# Side-chain swaps in a minibinder against an FCD domain-containing protein

Target, an FCD domain-containing protein: MFVTPMSLKDLNELFELCIHLETLVVEKAATLIPEQELLQIKERMDSFSKVKPVSDSEFLQYVFEMNELLHGVTLQYCGNDMLQNVVCGFIERIQSYLVFLQKNMNIDHSQLEWEENAQILHHLMQGNVQEASRALRLHLQNSLERTKIYFHEAFLFCD

Starting binder: SRSEAIEFFREMLEYWERRLERLLERLERARDNPARARYLRFLIRTARNHIRILREFLAELAR

This is the structural model for those sequences.
Amino acid sequence: MFVTPMSLKDLNELFELCIHLETLVVEKAATLIPEQELLQIKERMDSFSKVKPVSDSEFLQYVFEMNELLHGVTLQYCGNDMLQNVVCGFIERIQSYLVFLQKNMNIDHSQLEWEENAQILHHLMQGNVQEASRALRLHLQNSLERTKIYFHEAFLFCD
Amino acid sequence: SRSEAIEFFREMLEYWERRLERLLERLERARDNPARARYLRFLIRTARNHIRILREFLAELAR
């Protein structure tokens, strides 16, 4: 019975800011992330892809884990504490929407989220900063559109 | 269904409770890395918010 002030306008504005600021995070962090940390993330993501989830909740858990690993490494190495704080704050607000929408989240969309993050990691490991930035931008744009679908299914169009 | 929703939220609650415990352990070990500690504190806030809301969902569904 919590009423979170949820609006599509707010969601669009949050993602717009996140897209620009996380792009800056990636650009600042890309050459500073130790290769060993990227290899550890890759190994972890590869182990997830070998596991066949038995339930929707288990698959969502893996998506949350992957997002922590990838966002975490770029935020920790971006070299700007204020940027880290601001971006984490926007992510926290987006997460507040997702906690209410999580039952509506689609496994097929979760696989797309996985594949999109794998592309970002691939470009980071190749040292391709602009390609990593573009992959991140595309991922966040797609994630917004998927979240809007969940929003409509949960609150605006379930009748 | 209601029973499917209960099982889904129970599984997610168990996940976030386990994750919070491990995040607190990681934070203890991150004292000398301010950027990592800051990120971990953000993750801890997120986990606590998920746990709070999931417990409320489950309490509501158990009525």

All structures and outcomes here were computed rather than measured, and may be mistaken.

## Asn49Leu

Asn49, on the binder's second helix, only grazed target Ser96. With the swap Asn49Leu, predicted binding improved. Leucine settled against Ser96, probably covering that surface better than the polar amide had. This variant became the parent, the best design so far and the basis for further swaps.

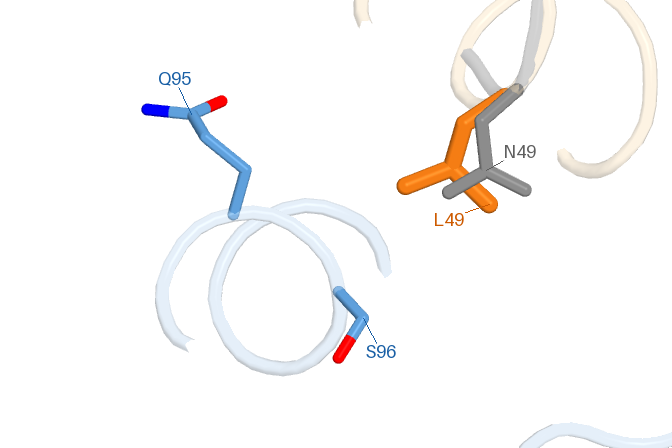
Asn49Leu beside target Gln95 and Ser96, with the old side chain gray, the new one orange and target residues blue. Dashes in these pictures mark polar contacts in a single prediction; some don't hold up in repeat predictions, and the text doesn't count them.

## Phe42Met

The binder was changed by Phe42Met, replacing a ring that lay against target Cys88, Ile91 and Glu92. No net effect on binding was predicted. Methionine reached the same residues, suggesting that this patch did not require an aromatic partner. The parent was kept.

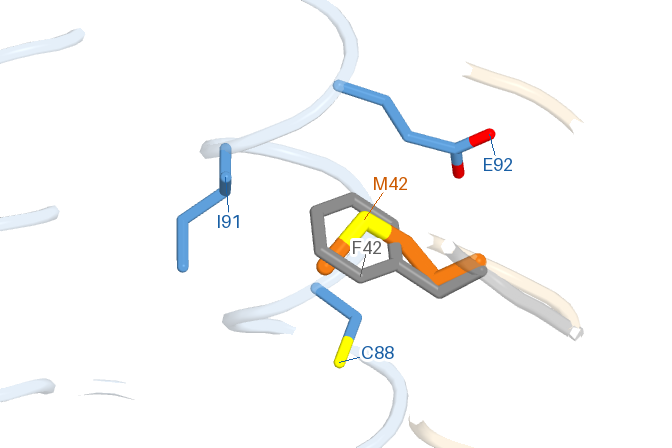
Phe42Met with target Cys88, Ile91 and Glu92.

## Met12Tyr

Met12, on the binder's first helix, rested on target Ser57, Leu60, Gln61 and Phe64. The predicted interface for Met12Tyr was far worse than the parent's. Tyrosine kept only Phe64 and added target Gln102, while binder Glu11 and Tyr15 lost their hydrogen bonds to the target. The rigid ring probably fitted poorly here, and the swap was dropped.

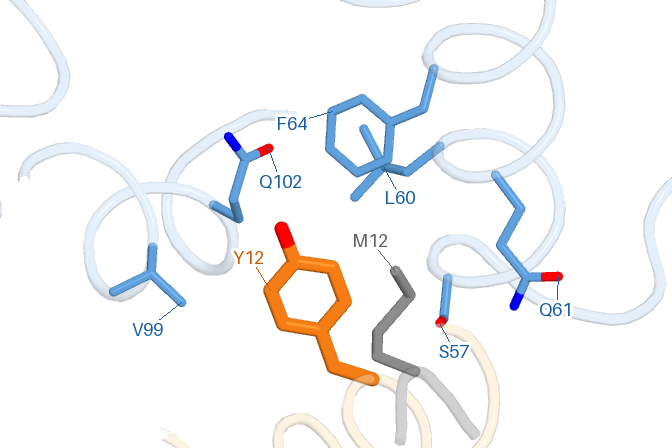
Met12Tyr among target Ser57, Leu60, Gln61, Phe64 and Gln102.

## Glu11Asp

Binder Glu11 touched and hydrogen-bonded to target Ser57. Introduced into the binder, Glu11Asp left the predicted affinity essentially unchanged. Aspartate made both contacts, so the shorter acid apparently had enough reach. The parent retained glutamate.

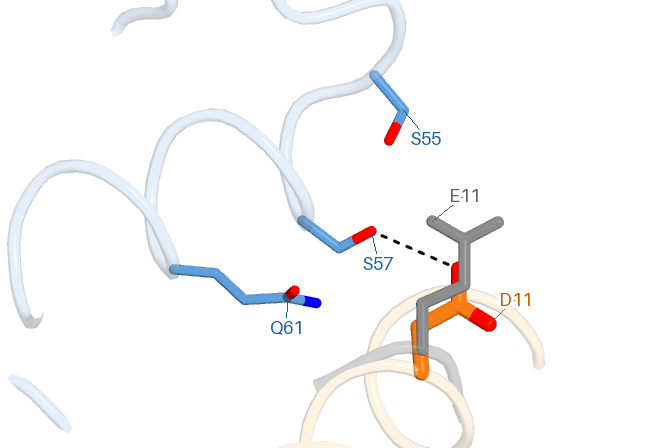
Glu11Asp near target Ser55, Ser57 and Gln61.

## Met12Gln, Trp16Phe, Tyr39Ile and Phe42Met

This variant combined Met12Gln and Phe42Met with Trp16Phe, facing target Phe64, and Tyr39Ile. Binder Tyr39 had hydrogen-bonded to the backbone of target Glu68 and Gly72 within a broad patch including Leu75 and Gln76. Together, the swaps had a neutral influence on predicted binding, and none was kept.

Phe16 and Met42 preserved the old contacts. Gln12 gave up most of methionine's packing but hydrogen-bonded to target Ser57, and Ile39 stayed on its patch without the backbone bonds. New packing by binder Leu49 and Leu54 may have offset the losses.

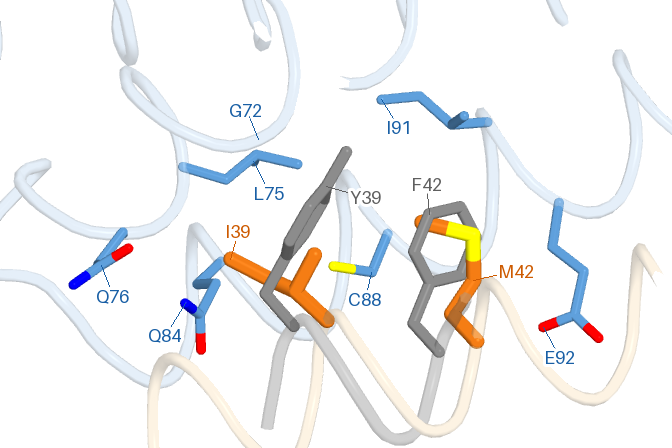
Tyr39Ile and Phe42Met with target Gly72, Leu75, Gln76, Cys88 and Ile91.

## Arg19Val and Tyr39Ile

Binder Arg19 formed a salt bridge with target Glu68, which Tyr39 also held. Predicted binding after Arg19Val and Tyr39Ile was worse than the parent's. Val19 made no lasting contact, and Ile39 again lacked the backbone bonds. Losing both holds on Glu68 was a plausible cause, though neither swap was tested alone. Both were discarded.

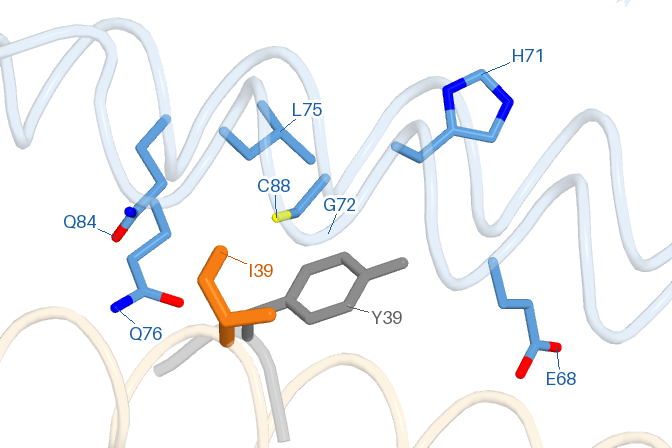
Tyr39Ile among target Glu68, Gly72, Leu75, Gln76 and Gln84.

## Leu43Asp

Binder Leu43 lay against target Glu68. Under Leu43Asp, predicted binding was severely impaired. The binder shifted, Asp43 paired with target Arg44, and binder Phe8 and Phe9 lost some of their original contacts. Repulsion between the new carboxylate and Glu68 may have driven the rearrangement. Leucine stayed.

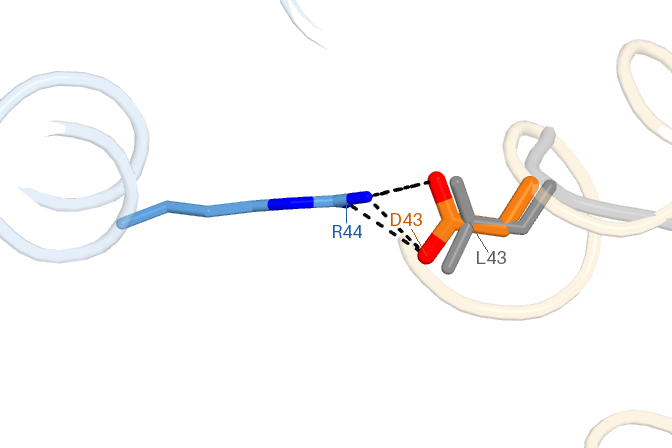
Leu43Asp with target Arg44, the old binder superimposed on the new pose.

## Phe8Lys, Glu11Asp, Leu43Phe and Phe57Lys

The binder was changed by Phe8Lys, Glu11Asp, Leu43Phe and Phe57Lys. Phe8 had touched target Asp56, Ser57, Gln102 and Lys103, while the others met target Ser57, Glu68 and Phe100, respectively. A large predicted impairment followed, and the parent stood.

The binder could not be placed reliably, leaving no contacts to interpret. Since Glu11Asp alone was tolerated, suspicion fell on replacing two aromatic rings with charges, adding bulk at position 43, or both.

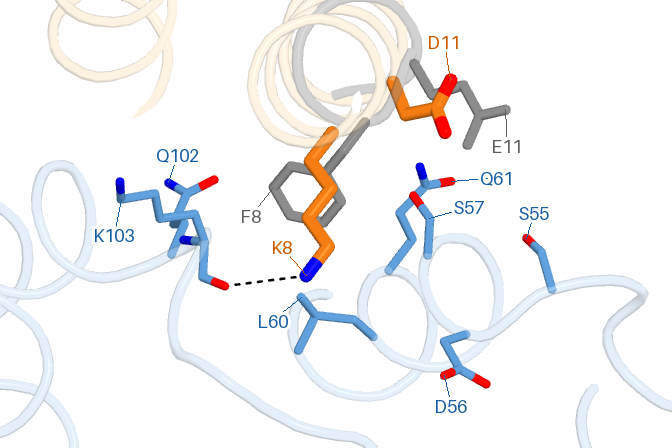
Phe8Lys and Glu11Asp with target Asp56, Ser57, Gln102 and Lys103.

## Met12Gln and Arg38Tyr

Met12Gln, at the target's Leu60 patch, was paired with Arg38Tyr. Binder Arg38 had formed a salt bridge with target Asp81 and a hydrogen bond with Gln84. The predicted interface was about equal to the parent's.

In a shifted pose, Gln12 hydrogen-bonded to target Gln61, and Tyr38 lay on target Leu75, Gln76 and Gln84. These contacts perhaps balanced the salt bridges lost at binder positions 19 and 38. Neither swap was adopted.

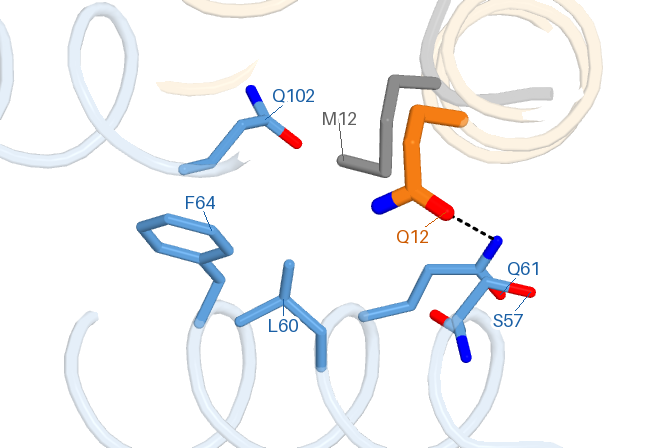
Met12Gln near target Ser57, Leu60, Gln61 and Phe64.

## Tyr15Phe and His50Tyr

Binder Tyr15 touched target Gln61 and Phe64 and hydrogen-bonded to Glu65; binder His50 touched target Phe64 and Val99 and hydrogen-bonded to Gln95. Introduced together, Tyr15Phe and His50Tyr improved the predicted affinity, giving a new parent.

Phe15 kept the packing without the hydrogen bond. Tyr50 preserved histidine's contacts and added packing against target Gln95 and Gln102. That wider coverage offered a plausible explanation, but the two swaps were not separated.

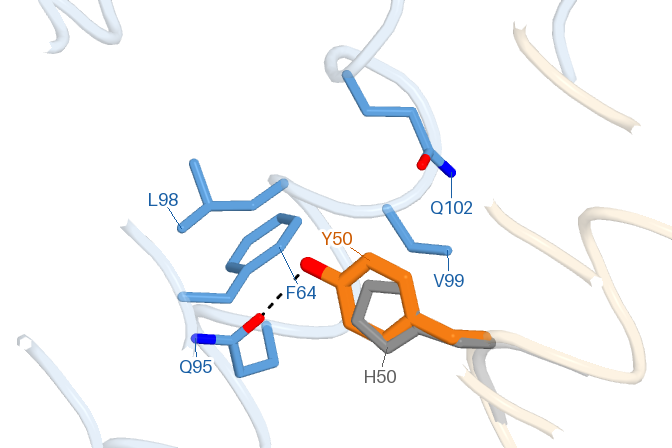
His50Tyr with target Phe64, Gln95, Val99 and Gln102.

## Met12Gln

Binder Met12 still spanned target Ser57, Leu60, Gln61 and Phe64. On its own, Met12Gln strongly disfavored predicted binding. Glutamine hydrogen-bonded to Ser57 and touched target Gln102 but left the nonpolar Leu60 and Phe64, and binder Phe15 and Ala35 also lost contacts. In this setting, the polar bond apparently could not repay the lost packing. The parent was retained.

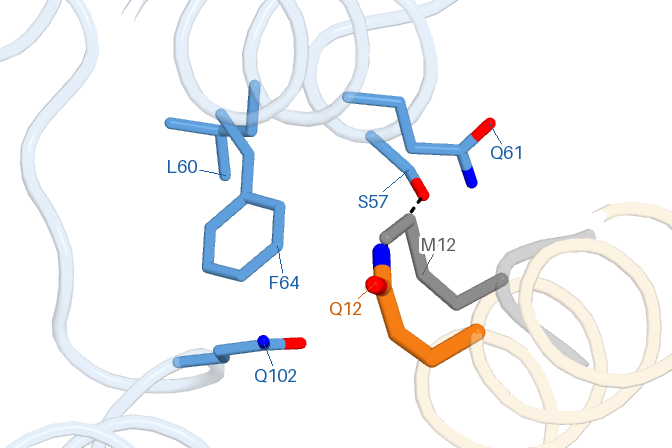
Met12Gln among target Ser57, Leu60, Phe64 and Gln102.

## Tyr50Asn

Binder Tyr50 covered target Phe64, Gln95, Val99 and Gln102 and hydrogen-bonded to Gln95. Predicted binding after Tyr50Asn was far worse than the parent's. Asparagine packed only against Val99 and bonded to Gln102 instead, suggesting that a small polar group could not replace the broad ring. Tyrosine stayed.

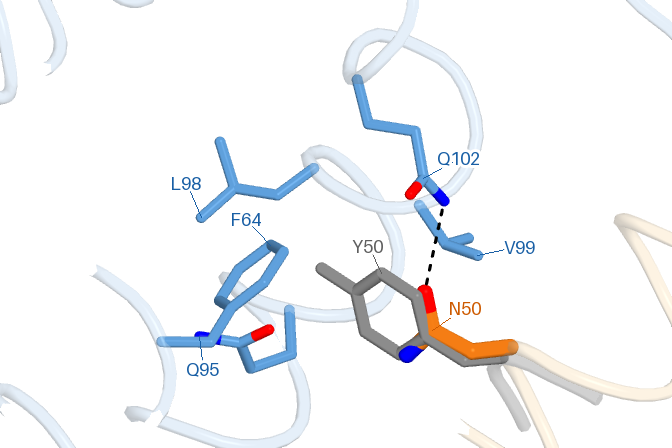
Tyr50Asn beside target Phe64, Gln95, Val99 and Gln102.

## Met12Gln, Phe42Met, Thr46Ile and Leu54Asn

Met12Gln and Phe42Met, at the target's Leu60 and Ile91 patches, were joined by Thr46Ile and Leu54Asn. Thr46 had rested on target Gln95, and Leu54 had scarcely reached target Gln102. Under these swaps, predicted binding improved, and all four passed into the parent.

Gln12 hydrogen-bonded to both the side chain and backbone of target Ser57 while touching Leu60. Met42 preserved the old contacts, Ile46 extended its packing to target Glu92, and Asn54 hydrogen-bonded to target Gln102. No single swap could be credited, but the effect of Gln12 seemed to depend on the swaps accompanying it.

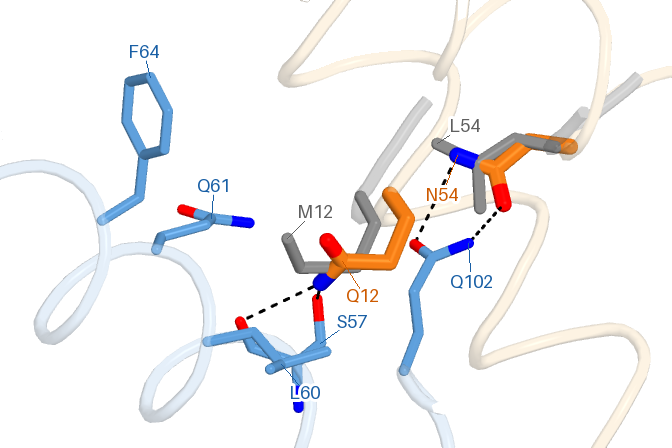
Met12Gln and Leu54Asn with target Ser57, Leu60 and Gln102.

## Leu23Asn

The binder was changed by Leu23Asn, at a first-helix position with no persistent target contact. No net effect on binding was predicted. Asparagine likewise stayed clear of the target, which probably explained the tolerance. The swap was not kept.

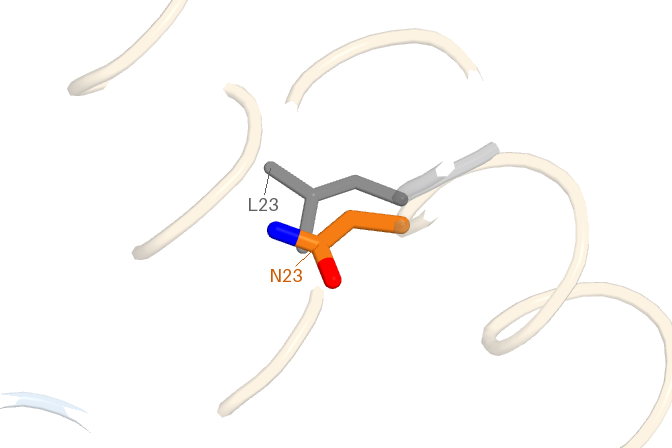
Leu23Asn, with no target residue near enough to be drawn.

## Tyr39Trp and Tyr50Ile

Binder Tyr39 hydrogen-bonded to the backbone of target Glu68 and Gly72, and binder Tyr50 to target Gln95. The predicted interface for Tyr39Trp with Tyr50Ile was far worse than the parent's. Trp39 still packed broadly and Ile50 touched target Phe64 and Val99, but those hydrogen bonds disappeared. Their loss probably contributed, although the blame could not be divided. The variant was discarded.

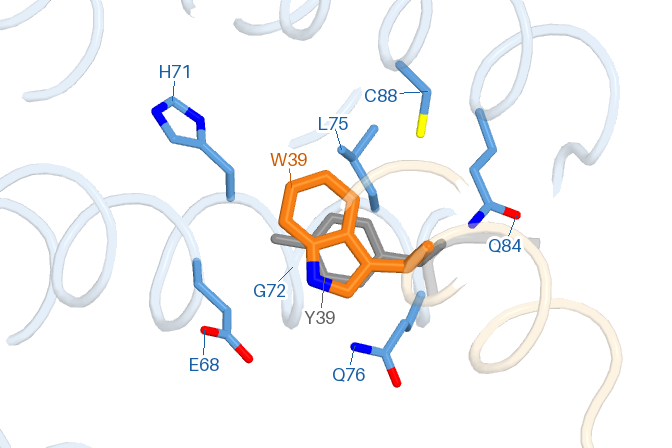
Tyr39Trp among target Glu68, His71, Gly72, Leu75 and Cys88.

## Ala5Asp, Ile53Val, Asn54Glu and Phe57Met

In the parent, Ala5 touched target Lys103, Ile53 lay on target Val99 and Phe100, Asn54 bonded to target Gln102, and Phe57 met target Phe2 and Phe100. Introduced together, Ala5Asp, Ile53Val, Asn54Glu and Phe57Met conserved the predicted affinity.

Val53 and Glu54 maintained the old contacts. Asp5 gained a salt bridge with Lys103, perhaps offsetting the failure of Met57 to hold the target. The parent was unchanged.

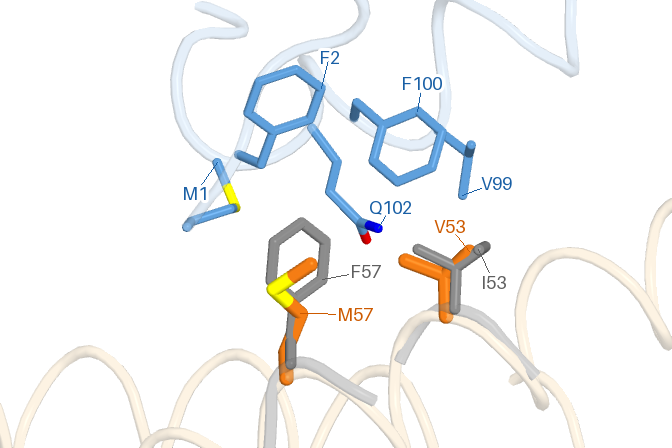
Ile53Val and Phe57Met near target Phe2, Val99 and Phe100.

## The resulting design and the target's preferences

The best design carried Met12Gln, Tyr15Phe, Phe42Met, Thr46Ile, Asn49Leu, His50Tyr and Leu54Asn. Its interface was modelled with confidence, and it was predicted to bind far better than the starting binder.

Final binder: SRSEAIEFFREQLEFWERRLERLLERLERARDNPARARYLRMLIRIARLYIRINREFLAELAR

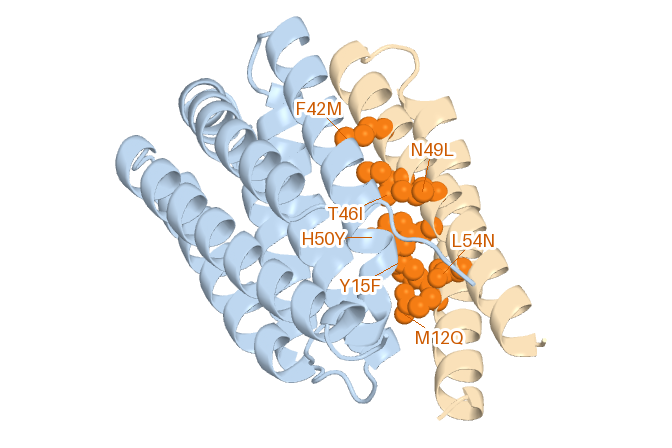
The whole final complex, with the target pale blue, the binder pale orange and side chains that differ from the start as orange spheres.

Along the target helix from Cys88 to Gln102, the predictions favored a row of nonpolar binder side chains: phenylalanine or methionine at 42, leucine at 49, and isoleucine at 46 and 53. Of the gains, only that of Leu49 was isolated. Binder position 50 did best with tyrosine, which combined broad packing with a hydrogen bond, and position 54 accommodated a polar partner for target Gln102.

Around target Glu68, the favored binder supplied salt bridges from Arg19 and Arg26, nonpolar contact from Leu43, and hydrogen bonds from Tyr39 to the target backbone. Near target Ser57, it offered an aromatic ring at 8, either acid at 11, and a flexible side chain at 12: methionine, or glutamine only alongside other swaps.

The predictions disfavored tyrosine at binder position 12, aspartate at 43 and asparagine at 50. They also went against combinations that removed Arg19 with Tyr39, replaced both Tyr39 and Tyr50, or put lysines at 8 and 57 while enlarging 43.